The starting design is a 121-residue nanobody set against a bacterial type II toxin-antitoxin system toxin of the RelE/ParE family. Every structure here is predicted, and every effect on binding comes from a model's assessment of the interface, not from measurement.

Target sequence: MYEIKIKPSALKEFKKLSDDIKGQIRSKVEQLREEPRHSGVSKLTGRNDVYRMRAGIYGVLFQVDDDEHIVRILSVRKRNKAYK

Starting nanobody: QVQLVESGGRLVQTGGSLRLSCAASGDTLDNANIGWFRQAPGKEREFVAAIDWFFKFTYYADSVAGRFTISRDNAKNTVALQMNSLKPEDTAIYYCAAAGEGSTLYRPDYWGQGTQVTVSS

A model of the two together, with the target as the first chain:
């Protein structure tokens, strides 16, 4: 099971969210513990093991480090309407 | 700085239960994984369990999964390890440990002094 870490700037973004949105993001992040590269995740071109997933109207950017067996949450930001 | 103080270690019988507590304090607890390691006589220190301070995700070594439960008490700023169905093999010094952003739960930055747990036949 992967260890979940969160970058300080992403933690700051996350703390500003409503409890409902925090719960939605936590539920999606929990899935990464078992399978960080599941079908609901998109890899970012040109970035080493950096991925994006959706949590409602929010996008979650994260990095996978298989050697350390961690997933690091890099940002939590509202998605552009053009994606949904 | 993170400070860790363990308590609750004692002698118990095989099949018994025990609850360890770790009082944690410091400036960076919001972004730390806090947990427990143990070291039996003549053996290397091994990971037991951890909890994410912010997300409250839990992590367990296979040897204790289903028997031990880690939890956080927000009111007391403590991390607890409930140990059920104890076996002689669980005899060890149990250490509270904390892993900040730059470390992992397998290589924590901070250690408590340890508390002795002894499980007799």
């Amino acid at each position: 099971m992967y260890e979940i870490k969160i970058k300080p700037s992403a933690l700051k973004e996350f703390k500003k969210l409503s409890d409902d949105i925090k719960g939605q993001i936590r539920s999606k992040v929990e899935q990464l513990r078992e399978e960080p590269r599941h079908s609901g995740v998109s890899k970012l071109t040109g970035r080493n093991d950096v991925y994006r997933m959706r949590a409602g109207i929010y996008g979650v950017l994260f990095q996978v480090d298989d050697d350390e067996h961690i997933v690091r949450i890099l940002s939590v930001r509202k998605r552009n309407k053009a994606y949904k | 700085q993170v400070q860790l103080v363990e308590s609750g270690g004692r002698l118990v019988q095989t099949g018994g239960s025990l609850r360890l507590s770790c009082a944690a304090s410091g400036d960076t607890l919001d972004n730390a994984n806090i947990g427990w390691f143990r070291q039996a006589p003549g053996k290397e220190r091994e990971f037991v369990a951890a909890i994410d301070w912010f997300f409250k995700f839990t992590y367990y070594a296979d040897s204790v999964a289903g028997r031990f439960t880690i939890s956080r008490d927000n009111a007391k700023n403590t991390v607890a390890l409930q140990m059920n169905s104890l076996k002689p093999e669980d005899t060890a010094i149990y250490y509270c440990a904390a892993a900040g952003e730059g470390s992992t739960l397998y290589r924590p930055d901070y250690w408590g002094q340890g508390t002795q747990v002894t499980v007799s036949s």

Numbering runs sequentially along each chain, without an antibody numbering scheme. The nanobody covers the target's N-terminal strand and neighboring helices. In CDR1, Asp30 forms a salt bridge with target Lys15, while Asn31 and Asn33 hydrogen-bond to the strand. CDR2 lays Phe54, Phe55, Phe57 and Tyr59 across the helices and strand. CDR3 makes backbone hydrogen bonds to target Glu3 and Lys5, and its Arg107 pairs with target Glu68.

Each design is built from, and compared with, the best one so far, called the parent. Mutated residues always belong to the nanobody, and the partners named for them belong to the target.

We begin with Phe55→Tyr in CDR2. The phenylalanine lies against Ile4, Phe14 and Arg26, and its backbone hydrogen-bonds to Arg26. This design scores far below the parent, and the model cannot place it reliably on the target. Tyrosine adds only a hydroxyl, but in these largely nonpolar surroundings that group may find neither room nor a partner.

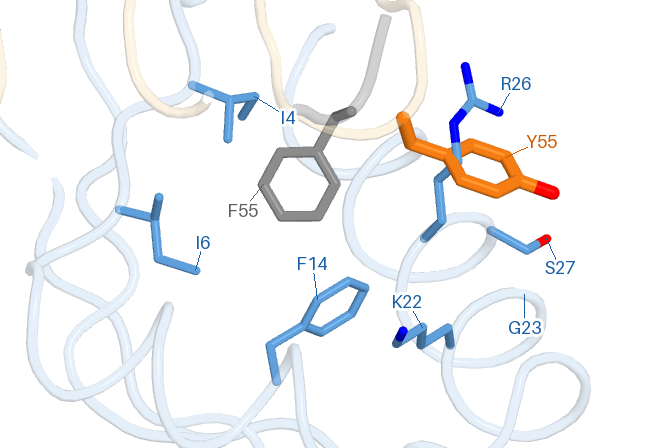
Phe55→Tyr laid onto the parent's pose near target Ile4, Phe14 and Arg26, with the old side chain gray, the new one orange and target residues blue. Only one of the repeated predictions is pictured each time, with dashes for its possible hydrogen bonds; only those that persist from model to model count as bonds in the text.

Tyr59→Phe, also in CDR2, changes a residue that rests against Glu3 and Arg33 and hydrogen-bonds to the backbone of Ile4. The mutation is computed to be strongly unfavorable. The new ring touches Met1 and Arg33 but has no hydroxyl for the bond to Ile4, and the nanobody's Asp30 loses its salt bridge to Lys15. The hydroxyl probably helps hold the nanobody in register with the strand.

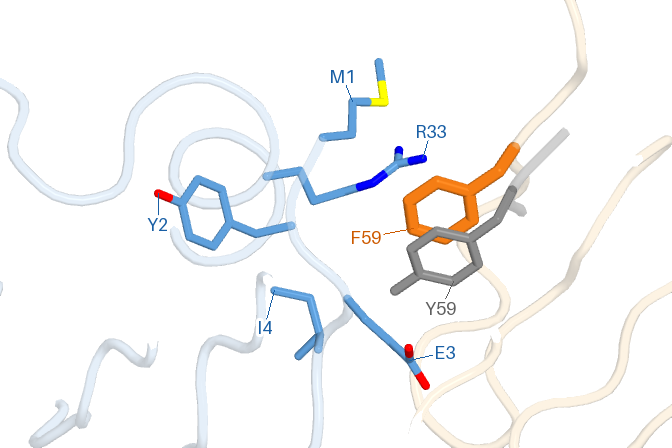
Tyr59→Phe with target Met1, Glu3, Ile4 and Arg33.

The next design combines Phe55→Tyr, at the contact with Ile4, Phe14 and Arg26, with Arg107→Tyr, which replaces the CDR3 partner of Glu68. Together they score far below the parent, and no dependable binding mode emerges. Phe55→Tyr does the same alone, so we learn little about position 107.

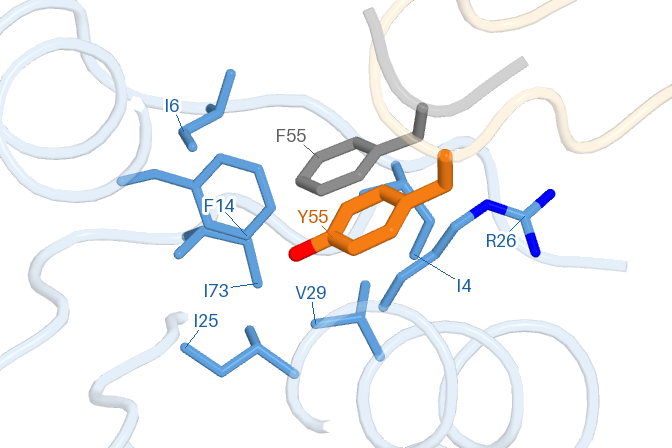
Phe55→Tyr from the double mutant, laid onto the parent's pose near target Ile4, Phe14, Arg26 and Val29.

Leu105 in CDR3 leans on Glu3 and hydrogen-bonds to it through the backbone. Leu105→Glu is computed to be highly unfavorable, and the position of the nanobody becomes uncertain. A likely cause is that a carboxylate now sits beside the target's own, trading a packing contact for repulsion.

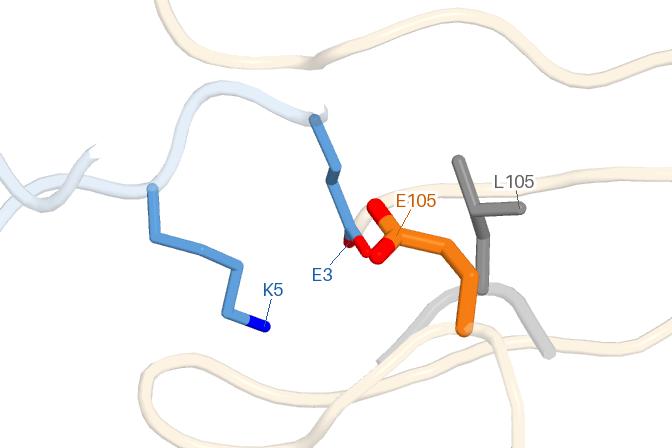
Leu105→Glu laid onto the parent's pose beside target Glu3 and Lys5.

Tyr59→Asn puts a small amide in place of the ring that contacts Glu3 and Arg33 and bonds to Ile4. It scores below the parent. Asparagine only grazes Met1 and Arg33 and seems too short to reach the Ile4 backbone. Elsewhere in the nanobody, Thr104 gains contact with Glu3 and Asp30 loses its salt bridge. The contacts do not explain why this costs less than phenylalanine does.

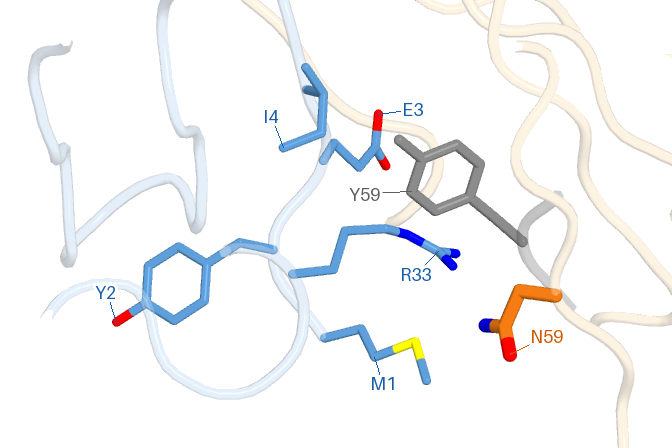
Tyr59→Asn with target Met1, Glu3, Ile4 and Arg33.

Phe57 in CDR2 spans Ile4 on the strand and Arg26, Val29, Glu30 and Arg33 on a helix. With Phe57→Val, the design scores far below the parent. Valine retains only Arg33, and the nanobody's Thr104 comes away from Glu68. Being hydrophobic is apparently not enough here, because a short side chain cannot bridge strand and helix.

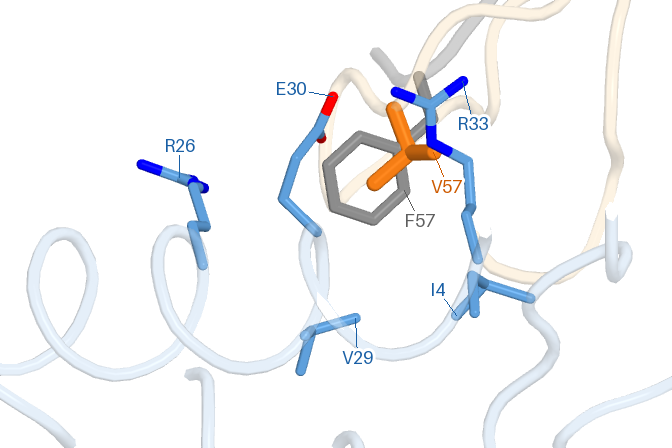
Phe57→Val with target Ile4, Arg26, Val29, Glu30 and Arg33.

Phe54→Val makes the same substitution at a CDR2 residue that sits against Leu11 and Phe14. It is computed to be favorable, and this design becomes the parent. Valine keeps both partners, so the contacts do not account for the gain. Perhaps a compact side chain covers this nonpolar patch with less crowding. Notice that one substitution can have opposite effects only three residues apart.

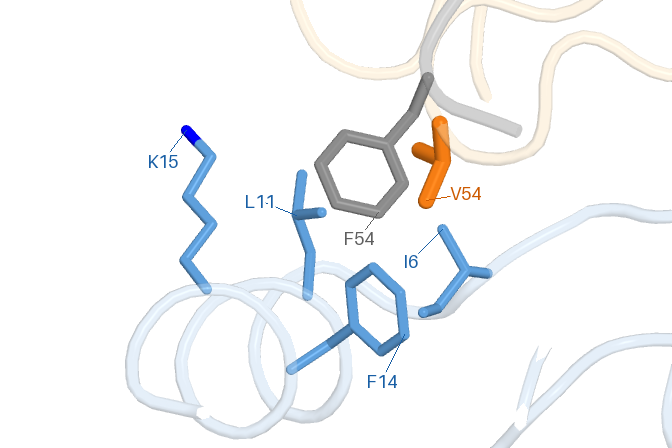
Phe54→Val with target Ile6, Leu11, Phe14 and Lys15.

On this Val54 parent, Arg107→Phe replaces the side chain that forms the salt bridge with Glu68. The design scores below the parent. Phenylalanine finds no consistent partner on the target, so the penalty plausibly reflects an ion pair lost with nothing in return.

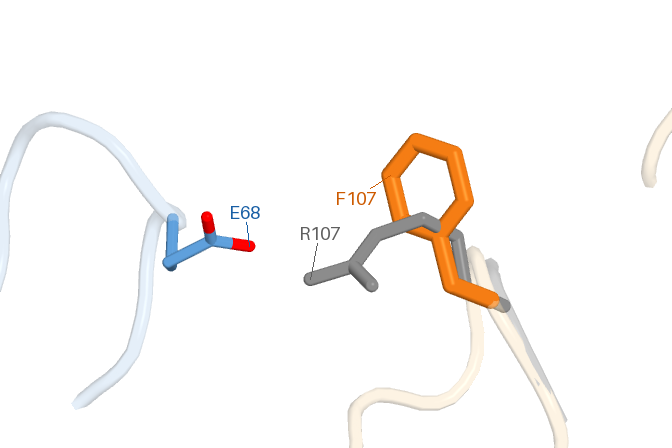
Arg107→Phe with target Glu68.

Tyr59→Asp brings a negative charge to the position that touches Glu3 and Arg33 and bonds to the Ile4 backbone. The computed effect is severely unfavorable, leaving no trustworthy pose. Aspartate presumably lacks reach, as asparagine does, and repulsion from Glu3 may outweigh any attraction to Arg33.

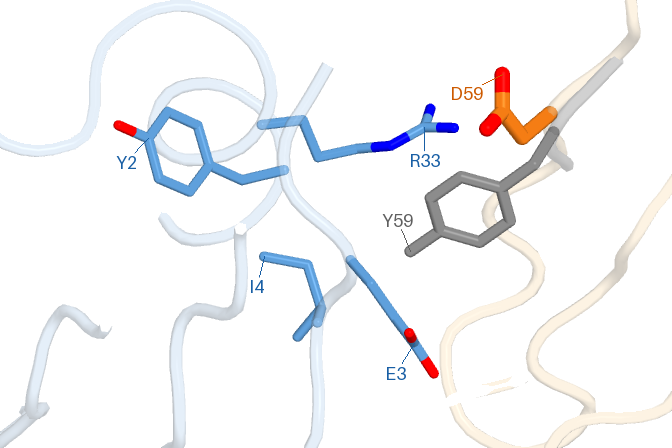
Tyr59→Asp laid onto the parent's pose near target Glu3, Ile4 and Arg33.

In the current parent, Phe55 contacts Val29 as well as Ile4, Phe14 and Arg26. Phe55→Val scores far below the parent, and the model settles on no clear placement. Valine probably leaves empty much of the hollow that the ring fills.

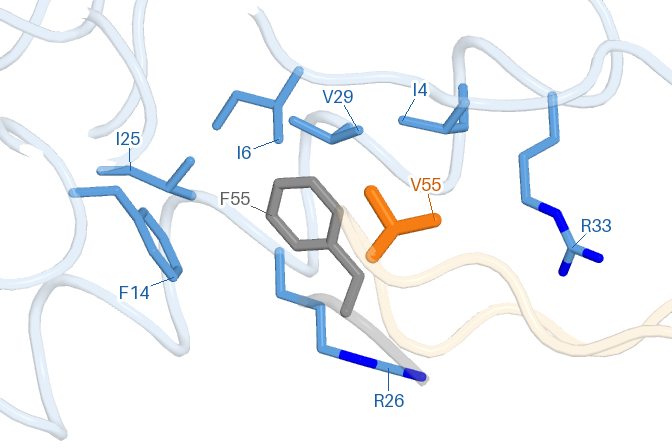
Phe55→Val laid onto the parent's pose among target Ile4, Phe14, Arg26 and Val29.

Ser103→Gln lengthens a CDR3 residue whose backbone hydrogen-bonds to Lys5. The design scores about level with the parent, which stays in place. Glutamine keeps the bond, and the nanobody's Glu101 adds a backbone bond of its own to Lys5. A contact made through the main chain can survive a new side chain, which may explain the tolerance.

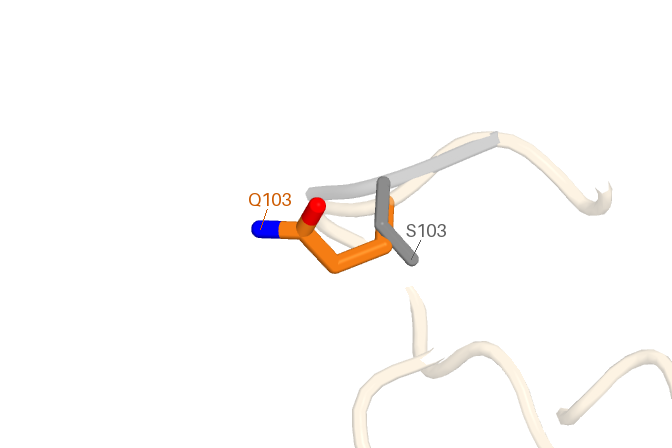
Ser103→Gln, with no target residue near enough to be drawn.

Phe55→Leu offers an aliphatic side chain to the hollow lined by Ile4, Phe14, Arg26 and Val29. This is computed to be strongly unfavorable. Leucine keeps Phe14 and the backbone bond to Arg26 but loses the rest of the packing. Taken with tyrosine and valine, it suggests a site closely matched to a flat, unsubstituted ring.

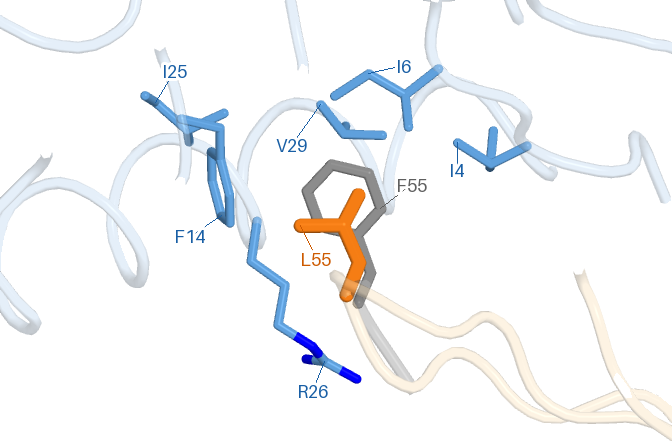
Phe55→Leu with target Ile4, Phe14, Arg26 and Val29.

Tyr59→Trp enlarges the aromatic residue that lies on Glu3 and Arg33 and bonds to Ile4. The result scores far below the parent. Tryptophan holds on to Glu3 alone. The nanobody's Ala99 gains a backbone bond to Lys5, while Leu105 stops packing against Glu3. The indole can donate a hydrogen bond, but probably not from where tyrosine's hydroxyl sits, and none of the replacements at this position shows the bond to Ile4.

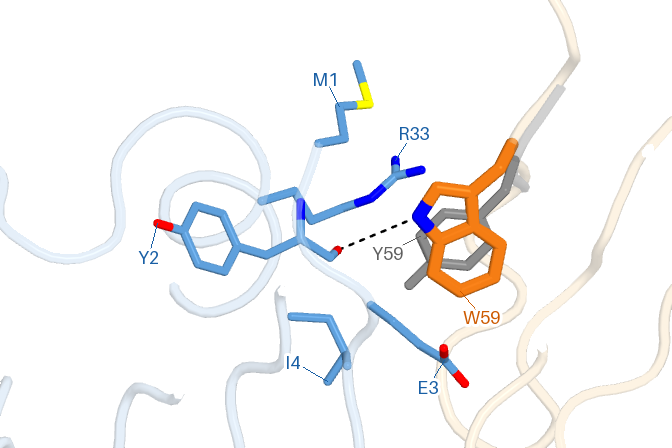
Tyr59→Trp with target Met1, Glu3, Ile4 and Arg33.

Lys56→Gly and Gly100→Thr are made together. Lys56 in CDR2 only brushes Arg26, and Gly100 in CDR3 makes a backbone hydrogen bond to Lys5. The pair scores above the parent and is carried forward with Val54. Gly56 and Thr100 make the same contacts as before, so the reason is not evident. Removing a positive charge near Arg26 could help, as could stiffening CDR3, but neither mutation is tested alone and neither can take the credit.

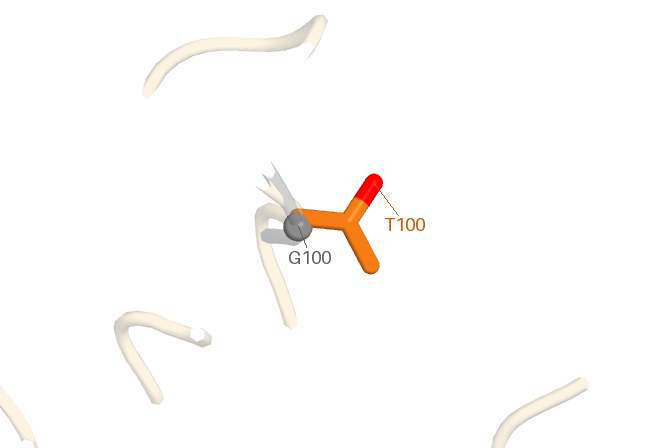
Gly100→Thr from the double mutant, with no target residue close enough to appear.

Phe57→Gln places a flexible polar side chain where the ring meets Ile4, Arg26, Val29, Glu30 and Arg33. It is computed to be very unfavorable, and the complex is no longer predicted with confidence. Although charged residues border this site, the ring likely works by covering Ile4, Val29 and the hydrocarbon parts of the longer side chains, a job that suits an amide poorly.

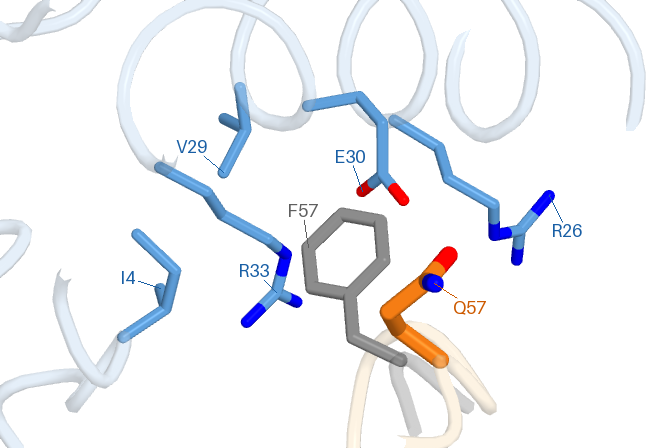
Phe57→Gln with target Ile4, Arg26, Val29, Glu30 and Arg33.

Thr104 in CDR3 hydrogen-bonds to Glu3 in the present parent. Thr104→Ser is computed to be essentially neutral and is not kept. Serine makes the same bond, which suggests that threonine's methyl group contributes little.

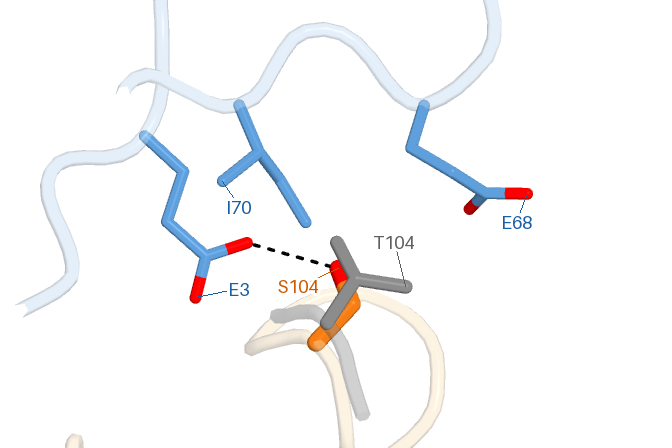
Thr104→Ser with target Glu3, Glu68 and Ile70.

Phe57→His sets a smaller, polar ring into the site formed by Ile4, Arg26, Val29, Glu30 and Arg33. The design scores far below the parent. Histidine hydrogen-bonds to Glu30 and touches Met1 and Arg33, but gives up Ile4, Arg26 and Val29. The new bond apparently cannot repay the loss of broad nonpolar contact, in keeping with valine and glutamine.

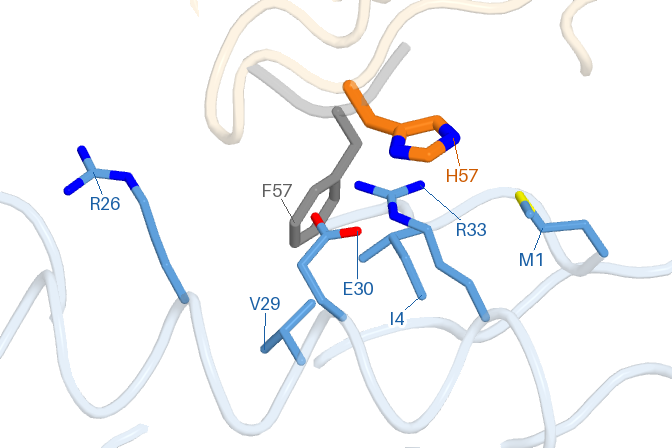
Phe57→His with target Met1, Ile4, Arg26, Val29, Glu30 and Arg33.

Asn33→Thr alters the CDR1 residue that hydrogen-bonds to Glu3. The mutation is computed to be favorable and is kept. Threonine makes only a glancing contact with Glu3, so the gain comes despite a lost bond, and the contacts do not explain it. One possibility is that an exposed bond is worth little and the branched side chain better supports the local backbone.

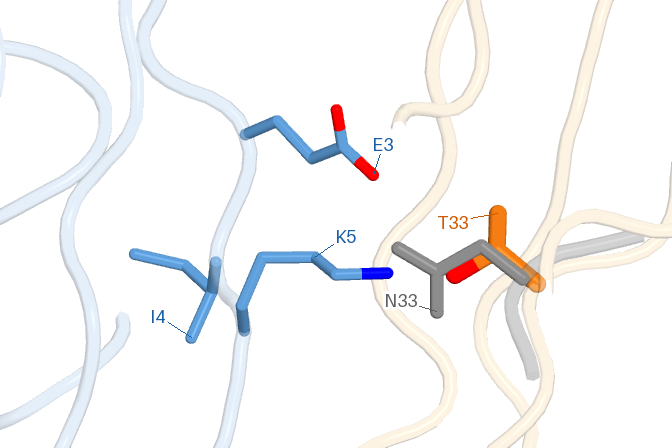
Asn33→Thr with target Glu3, Ile4 and Lys5.

The best design overall carries Asn33→Thr, Phe54→Val, Lys56→Gly and Gly100→Thr. It scores far above the starting nanobody, and its interface is predicted with confidence.

Final nanobody: QVQLVESGGRLVQTGGSLRLSCAASGDTLDNATIGWFRQAPGKEREFVAAIDWVFGFTYYADSVAGRFTISRDNAKNTVALQMNSLKPEDTAIYYCAAATEGSTLYRPDYWGQGTQVTVSS

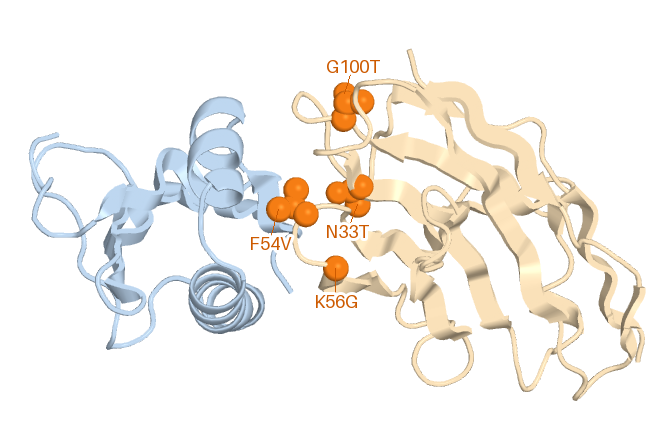
The whole final complex, with the target pale blue, the nanobody pale orange and side chains that differ from the start as orange spheres.

For this target, the predictions favor an aromatic core in CDR2. The nanobody needs Phe55 among target Ile4, Phe14, Arg26 and Val29, Phe57 bridging from Ile4 to the helix that carries Arg33, and Tyr59 reaching the Ile4 backbone with its hydroxyl. Every replacement tried at these positions is computed to be unfavorable, even the closest chemical relatives.

Around that core, the predictions favor a compact hydrophobic Val54 against target Ile6, Leu11 and Phe14, a nonpolar Leu105 on Glu3, and a positive Arg107 facing Glu68. The best design also retains the Asp30 salt bridge to Lys15 and the CDR3 backbone bonds to Glu3 and Lys5. There is more freedom at the edges, where position 103 accepts glutamine, 104 accepts serine, 33 prefers threonine, and Gly56 and Thr100 are favored as a pair. The predictions argue against shrinking the phenylalanines at 55 and 57 or making them polar, losing the Tyr59 bond to the strand, and placing acidic side chains beside target Glu3.